# Editing a minibinder against Turandot Z

The starting design was a helical minibinder of 91 residues, modelled against Protein Turandot Z from Drosophila yakuba.

Target sequence: RMLGADFNRLQQLQRRSHQSNDANTQLKIAYEVIGIYDKYKGQKGSDLLREAQLNSEVNDFKRKNVVVDGVPAQGGGIKDAVKKIADEVPDDVKKNAKDIAVKIAKSVTKSIFKYFLN

Starting design: NEVGLGDEDLMLIRYIYMYLSIQFEKLPIETQRAITEAAENGDVKLVKKLVKQIPNKPLARDAKFKAKFLMAFAANRRALAEEEEEEEENN

The binder sat on the target mainly through its first and fourth helices. On helix 1, Tyr15 lay among target Asn24, Leu27, Ala97 and Ala101, Met18 reached target Phe61 and Ile104, and Glu25 formed salt bridges with target Arg63 and Lys64. On helix 4, Phe65 and Phe69 covered the target from Val82 to Pro90.

All structures and effects on binding described here were computed, not measured. Each round applied its edits to the binder that was the running best at the time.

## Round 1

Valine 3 to leucine, phenylalanine 73 to methionine and asparagine 76 to histidine gave a slight predicted gain and were carried forward. On helix 4, Phe73 had touched target Val66, Val68 and Val82, whereas the flexible methionine settled against Val67. Position 76 stayed on target Ile78, and loop position 3 had no lasting partner before or after. These contacts offered no clear explanation for the gain.

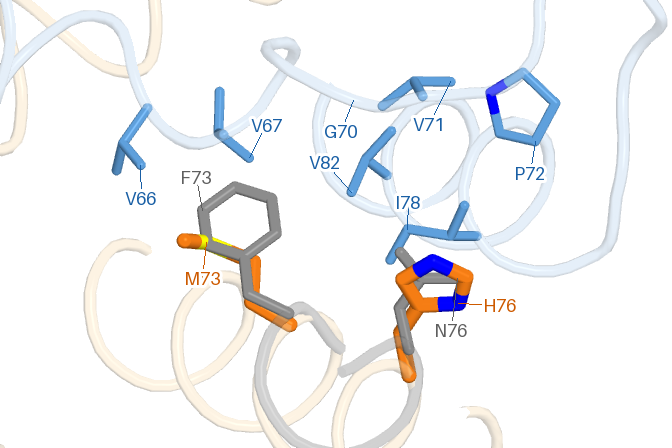
Phenylalanine 73 to methionine and asparagine 76 to histidine, with old side chains gray, new ones orange and target residues, including Val66, Val67 and Ile78, blue. In every panel, a dashed line is a polar contact in that particular model; the text goes by what most predictions agree on, which may be fewer bonds.

## Round 2

With phenylalanine 65 to tyrosine and phenylalanine 69 to valine, the design ranked far worse than the running best and was discarded. Tyr65 kept target Glu88 and Val89 but lost Pro90. Val69 still met target Val82 and Ile85 but fell short of Val67 and Ala86, suggesting that a small side chain left this hydrophobic patch underfilled.

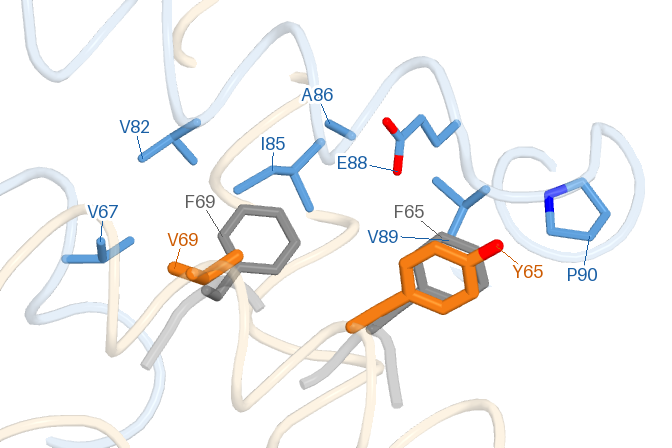
Phenylalanine 69 to valine and phenylalanine 65 to tyrosine, near target Val82, Ile85, Ala86 and Pro90.

## Round 3

Tyrosine 15 to lysine and methionine 18 to leucine were predicted to be beneficial, and both entered the running best. Lys15 hydrogen-bonded to target Asn24 while retaining the tyrosine's packing against Leu27, Ala97 and Ala101. Its hydrocarbon stem and charged tip plausibly suited a greasy site with a polar edge. Leu18 kept target Lys64, Ala101 and Ile104 but gave up Leu27, Phe61 and Asn65. The pairing left each edit's share unresolved.

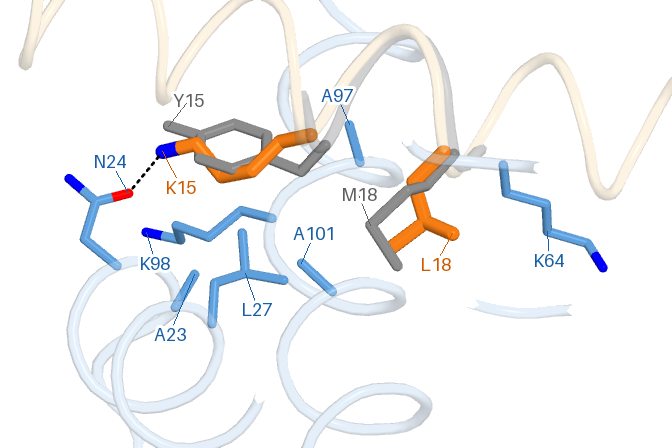
Tyrosine 15 to lysine and methionine 18 to leucine, with target Asn24, Leu27, Lys64 and Ala101.

## Round 4

A large predicted loss followed lysine 15 to leucine, arginine 61 to phenylalanine and phenylalanine 65 to arginine, so none was kept. Leucine could not supply the hydrogen bond to target Asn24. On helix 4, Phe61 lost the arginine's salt bridge to target Asp92 and its contact with Pro90, while Arg65 retained only target Val89. The binder also shifted, perhaps because several anchors went at once.

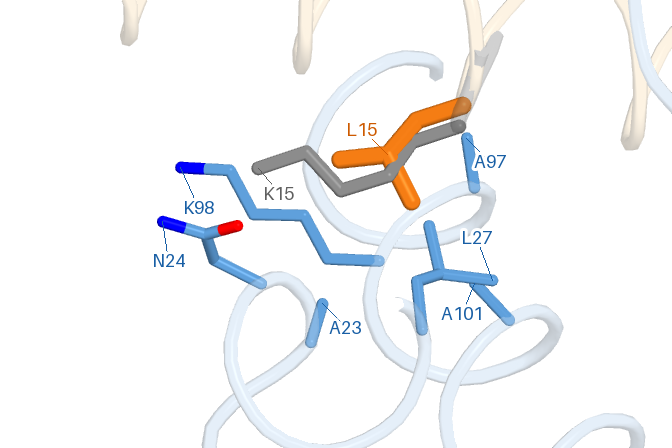
Lysine 15 to leucine, among target Ala23, Asn24, Leu27 and Lys98.

## Round 5

Glutamate 2 to aspartate, phenylalanine 65 to tyrosine and glutamate 83 to alanine were predicted to be neutral, leaving the running best unchanged. Tyr65 preserved the ring's packing and added a hydrogen bond to the backbone of target Glu88. Asp2 gained a backbone hydrogen bond with target Arg16, and binder position 83 stayed out of contact. Tolerance of tyrosine here cast suspicion on Val69 in round 2.

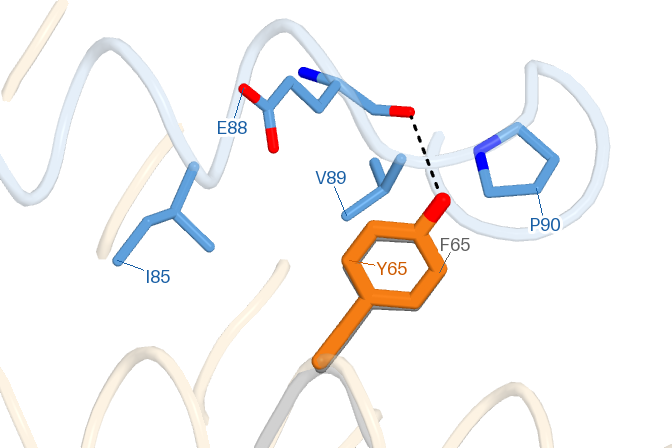
Phenylalanine 65 to tyrosine, beside target Glu88, Val89 and Pro90.

## Round 6

After isoleucine 16 to tyrosine, leucine 18 to tryptophan and arginine 61 to histidine, the modelled interface deteriorated sharply, and the edits were dropped. The binder could not be placed reliably, so there were no new contacts to read. Ile16 had rested on target Ala86 and Val89, and Leu18 on target Ala101 and Ile104. Large rings may have crowded these sites, and histidine was probably a poor substitute in the salt bridge to target Asp92.

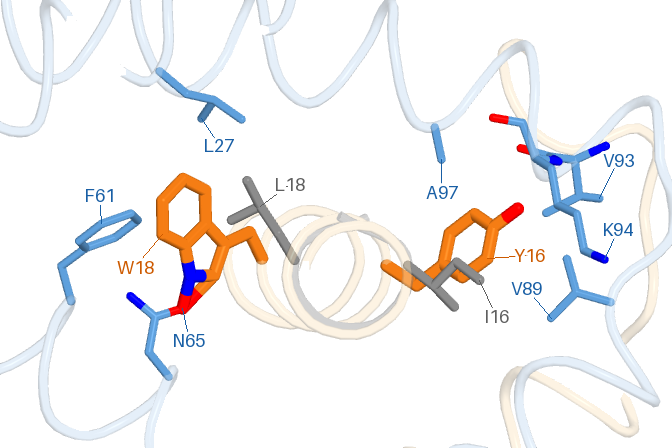
Leucine 18 to tryptophan and isoleucine 16 to tyrosine, with target Leu27, Phe61, Val89 and Lys94.

## Round 7

Glutamate 2 to histidine, glutamate 25 to tyrosine and histidine 76 to glutamine left the ranking about the same and were not adopted. Tyr25 replaced the salt bridges to target Arg63 and Lys64 with packing. Gln76 stayed on target Ile78 and hydrogen-bonded to the backbone of Asp69, while binder His2 merely grazed the surface. The new contacts may have offset the lost charge pairing.

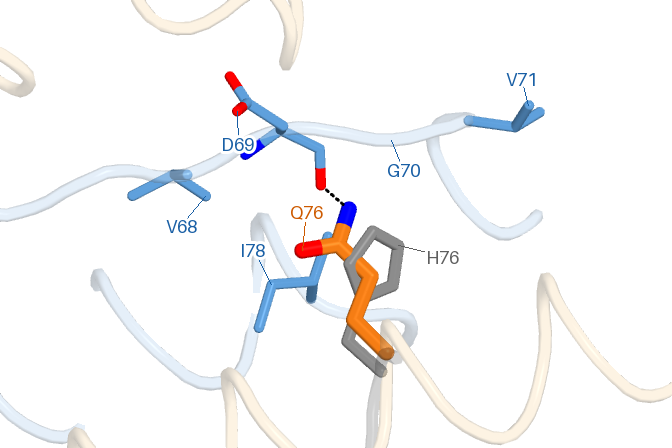
Histidine 76 to glutamine, near target Asp69 and Ile78.

## Round 8

Leucine 10 to aspartate, isoleucine 16 to glutamate and histidine 76 to isoleucine were expected to hurt binding and were set aside. On helix 1, Asp10 traded target Val71 for a salt bridge with Lys79, and Glu16 left target Ala86 and Val89 for Lys94. Ile76 touched target Val71 as well as Ile78. Putting a charge in place of hydrophobic packing at position 16 was one plausible cost.

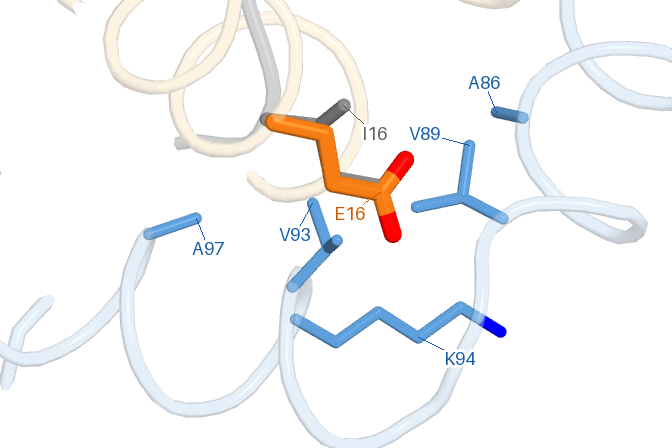
Isoleucine 16 to glutamate, with target Ala86, Val89 and Lys94.

## Round 9

The design carrying leucine 5 to tyrosine, lysine 15 to histidine and methionine 73 to valine ranked worse, so the running best stood. Tyr5 brought a free loop position onto target Lys28 and Tyr31, and Val73 exchanged target Val66 and Val67 for Val68. His15 still hydrogen-bonded to target Asn24, so that bond did not suffice to hold the ranking. Losses nearby may have mattered, as binder Arg14 left target Tyr31 and binder Ile16 left target Val89.

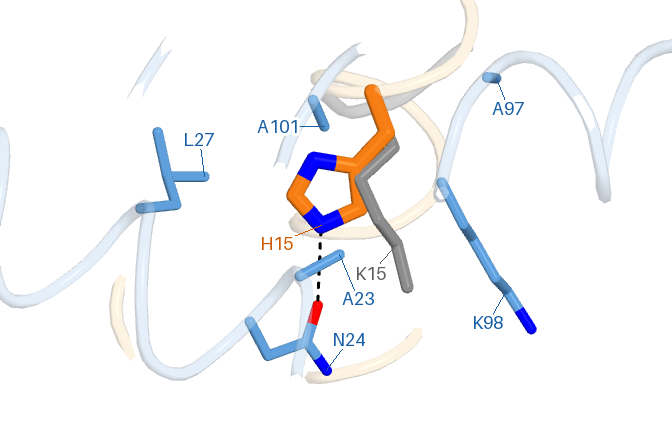
Lysine 15 to histidine, beside target Asn24, Leu27 and Ala97.

## Round 10

Leucine 18 to methionine and methionine 73 to isoleucine produced little predicted change and were not retained. Met18 reached target Leu27, Phe61 and Asn65 while losing Ala101, and Ile73 kept target Val67 but not Val66. Position 18 seemed to accept either aliphatic side chain, hinting that the lysine had mattered more in round 3.

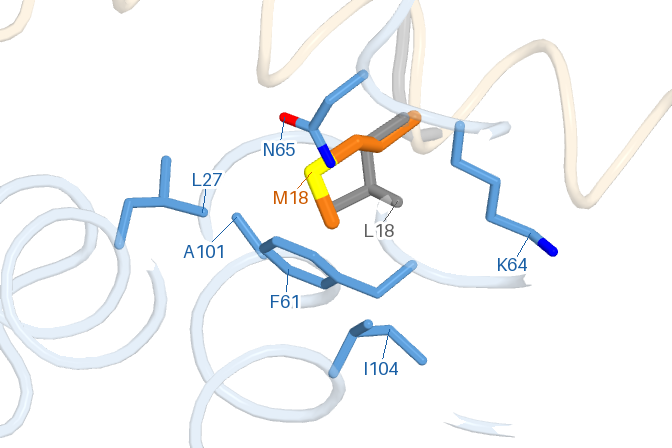
Leucine 18 to methionine, among target Leu27, Phe61, Lys64 and Ile104.

## Round 11

With glycine 6 to aspartate, leucine 10 to methionine and phenylalanine 65 to tyrosine, the modelled interface improved slightly, giving a new running best. The tyrosine again added a hydrogen bond to the backbone of target Glu88 without sacrificing ring packing. Met10 lay against target Lys79 instead of Val71, and loop residue Asp6 lost the glycine's faint touch on that lysine. Since Tyr65 had also appeared in a neutral round, it could not take sole credit.

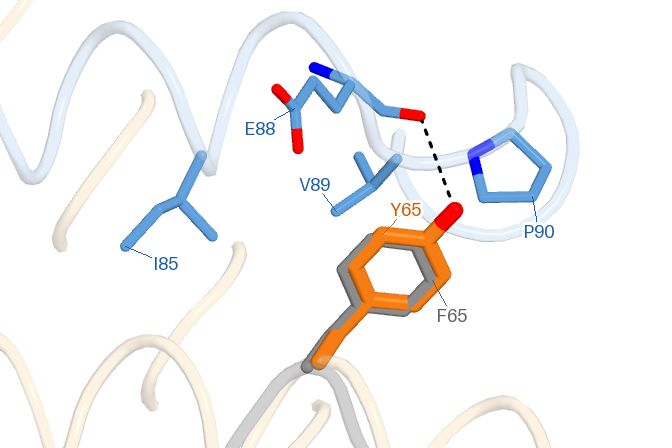
Phenylalanine 65 to tyrosine, with target Ile85, Glu88, Val89 and Pro90.

## Round 12

Leucine 18 to methionine, arginine 33 to serine and alanine 72 to proline ranked about level with the running best, which stayed in place. Met18 added target Leu27 and Phe61, while position 33 on binder helix 2 remained out of contact. Pro72 rested on target Ala81 and Ile85, which alanine had only brushed, though proline's tendency to strain a helix may have cancelled any benefit.

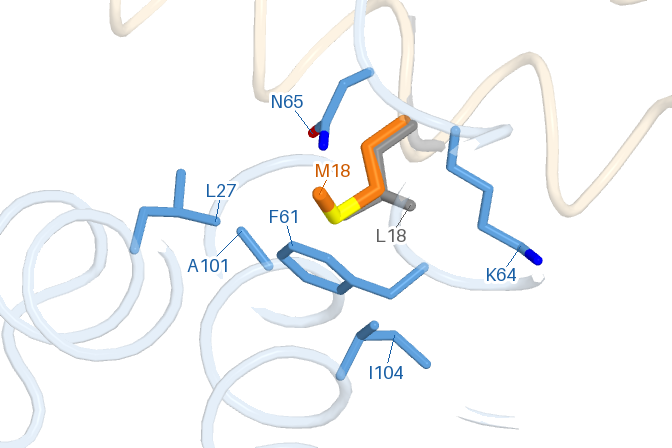
Leucine 18 to methionine, near target Leu27, Phe61 and Ala101.

## Round 13

Leucine 12 to glutamate, lysine 15 to methionine and methionine 73 to isoleucine were predicted to be deleterious and were rejected. Position 12 on helix 1, previously without a steady partner, now put a negative charge near target Asp87. Met15 packed broadly but lost the hydrogen bond to target Asn24, and Ile73 picked up target Val67. Charge repulsion and the missing lysine tip were both plausible causes.

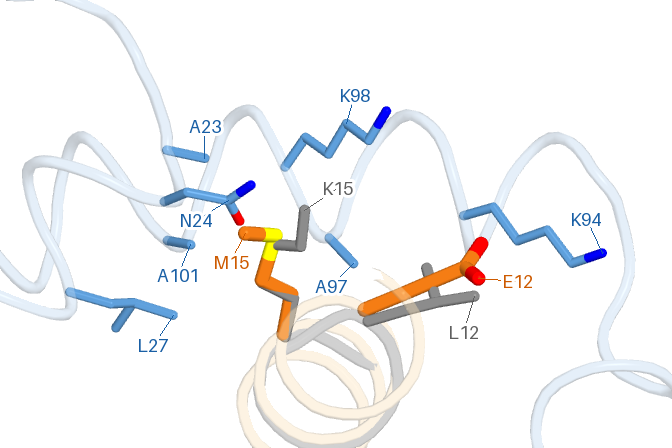
Lysine 15 to methionine and leucine 12 to glutamate, with target Asn24, Leu27, Lys94 and Lys98.

## Round 14

Neither a clear gain nor a clear loss was predicted for glutamate 25 to glutamine with methionine 73 to lysine, and the pair was left behind. Gln25 swapped its salt bridges for a hydrogen bond to target Lys64. Where Met73 had only skimmed target Ile78, the lysine formed a salt bridge with target Asp69 and hydrogen bonds to the backbone of Val66 and Val67. Charge pairing gained at one site may have balanced that lost at the other.

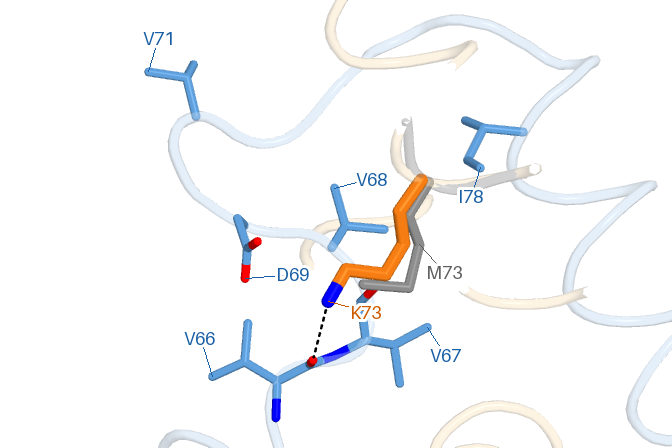
Methionine 73 to lysine, beside target Val66, Val67 and Asp69.

## Round 15

Lysine 15 to alanine, leucine 18 to methionine and alanine 72 to proline brought a large predicted loss and were discarded. Ala15 touched only target Ala97, losing Asn24, Leu27, Lys98 and Ala101. Met18 held target Lys64 and Ile104, and Pro72 met target Ile78, Ala81 and Ile85. Because those two edits had been tolerated together in round 12, shortening the lysine was the likeliest cause.

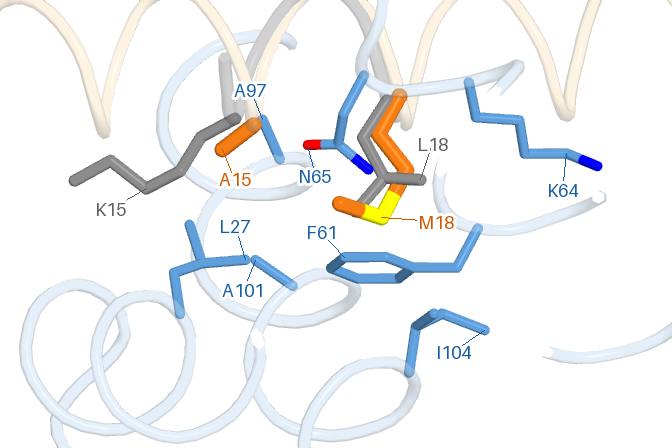
Leucine 18 to methionine and lysine 15 to alanine, among target Leu27, Lys64, Ala97 and Ile104.

## Round 16

Methionine 10 to leucine, lysine 15 to tyrosine and leucine 18 to methionine, all returns to starting residues, ranked worse and were not kept. Tyr15 hydrogen-bonded to target Asn24, Leu10 added target Val68 and Val71, and Met18 added target Phe61 and Asn65. These richer contacts did not explain the result, although binder Met11 and Arg14 both came away from target Tyr31.

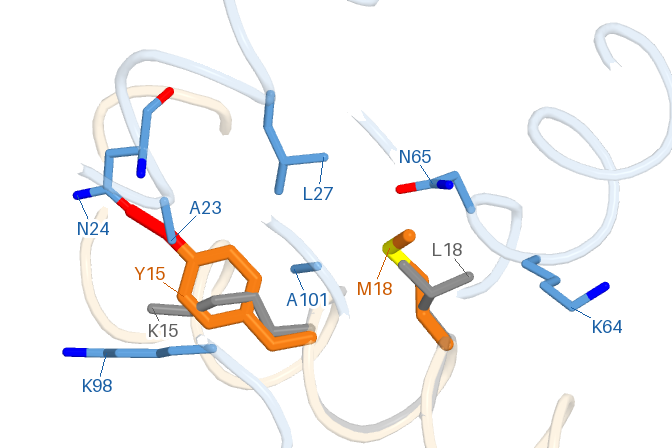
Lysine 15 to tyrosine and leucine 18 to methionine, near target Asn24, Leu27, Lys64 and Asn65.

## Round 17

The modelled interface deteriorated with leucine 18 to phenylalanine, glutamate 25 to aspartate and alanine 79 to glycine, and the running best held. Phe18 reached target Leu27, Phe61 and Asn65 but abandoned Ala101 and Ile104. Asp25 preserved the salt bridges to target Arg63 and Lys64, and binder position 79 remained out of contact. The rigid ring may have fitted poorly, or glycine may have loosened helix 4.

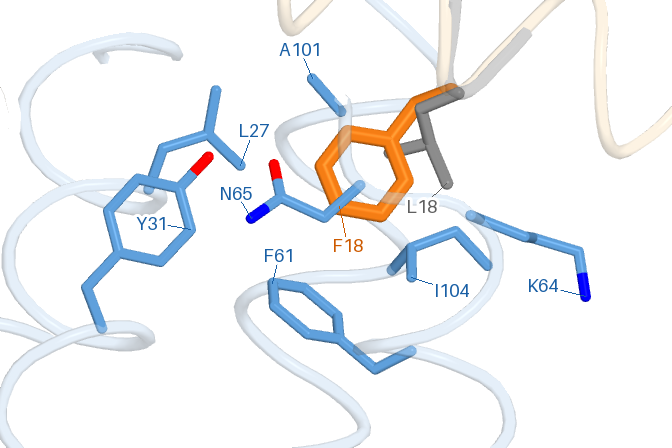
Leucine 18 to phenylalanine, with target Leu27, Phe61, Ala101 and Ile104.

## The final design

The best design overall came from round 11 and ranked far better than the start, with a confidently predicted interface.

Final sequence: NELGLDDEDMMLIRKIYLYLSIQFEKLPIETQRAITEAAENGDVKLVKKLVKQIPNKPLARDAKYKAKFLMAMAAHRRALAEEEEEEEENN

It carried Leu3, Met73 and His76 from round 1, Lys15 and Leu18 from round 3, and Asp6, Met10 and Tyr65 from round 11.

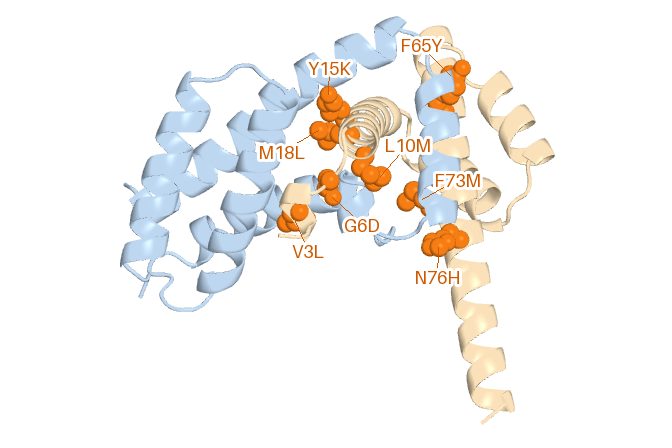
The whole final complex, with the target pale blue, the binder pale orange and side chains that differ from the start as orange spheres.

## What this target wanted from a binder

The predictions favored hydrophobic packing along binder helices 1 and 4, edged with polar contacts. Because edits always came in groups, preferences at single positions remained inferences.

On helix 1, the most consistent preference was for lysine at position 15, spanning target Leu27, Ala97 and Ala101 and bonding to Asn24. Every design that replaced it ranked worse, even when the hydrogen bond survived. Position 16 fared best with isoleucine against target Ala86 and Val89, and position 18 with leucine or methionine reaching target Ile104. The binder's unedited Met11, Ile13, Tyr17, Tyr19 and Ile22 supplied further packing.

On helix 4, the predictions favored aromatic rings: tyrosine or phenylalanine at position 65 over target Glu88 to Pro90, and phenylalanine at position 69 over target Val82, Ile85 and Ala86. Binder Arg61 and Lys68 bordered these with salt bridges to target Asp92 and Glu88, respectively. Binder positions 25, 73 and 76 appeared more permissive, and extra contacts from the N-terminal loop were no reliable guide to ranking.

The computed outcomes argued against small side chains at binder positions 15 and 69, bulky rings at 16 and 18, acidic residues at 12 and 16, and giving up Arg61.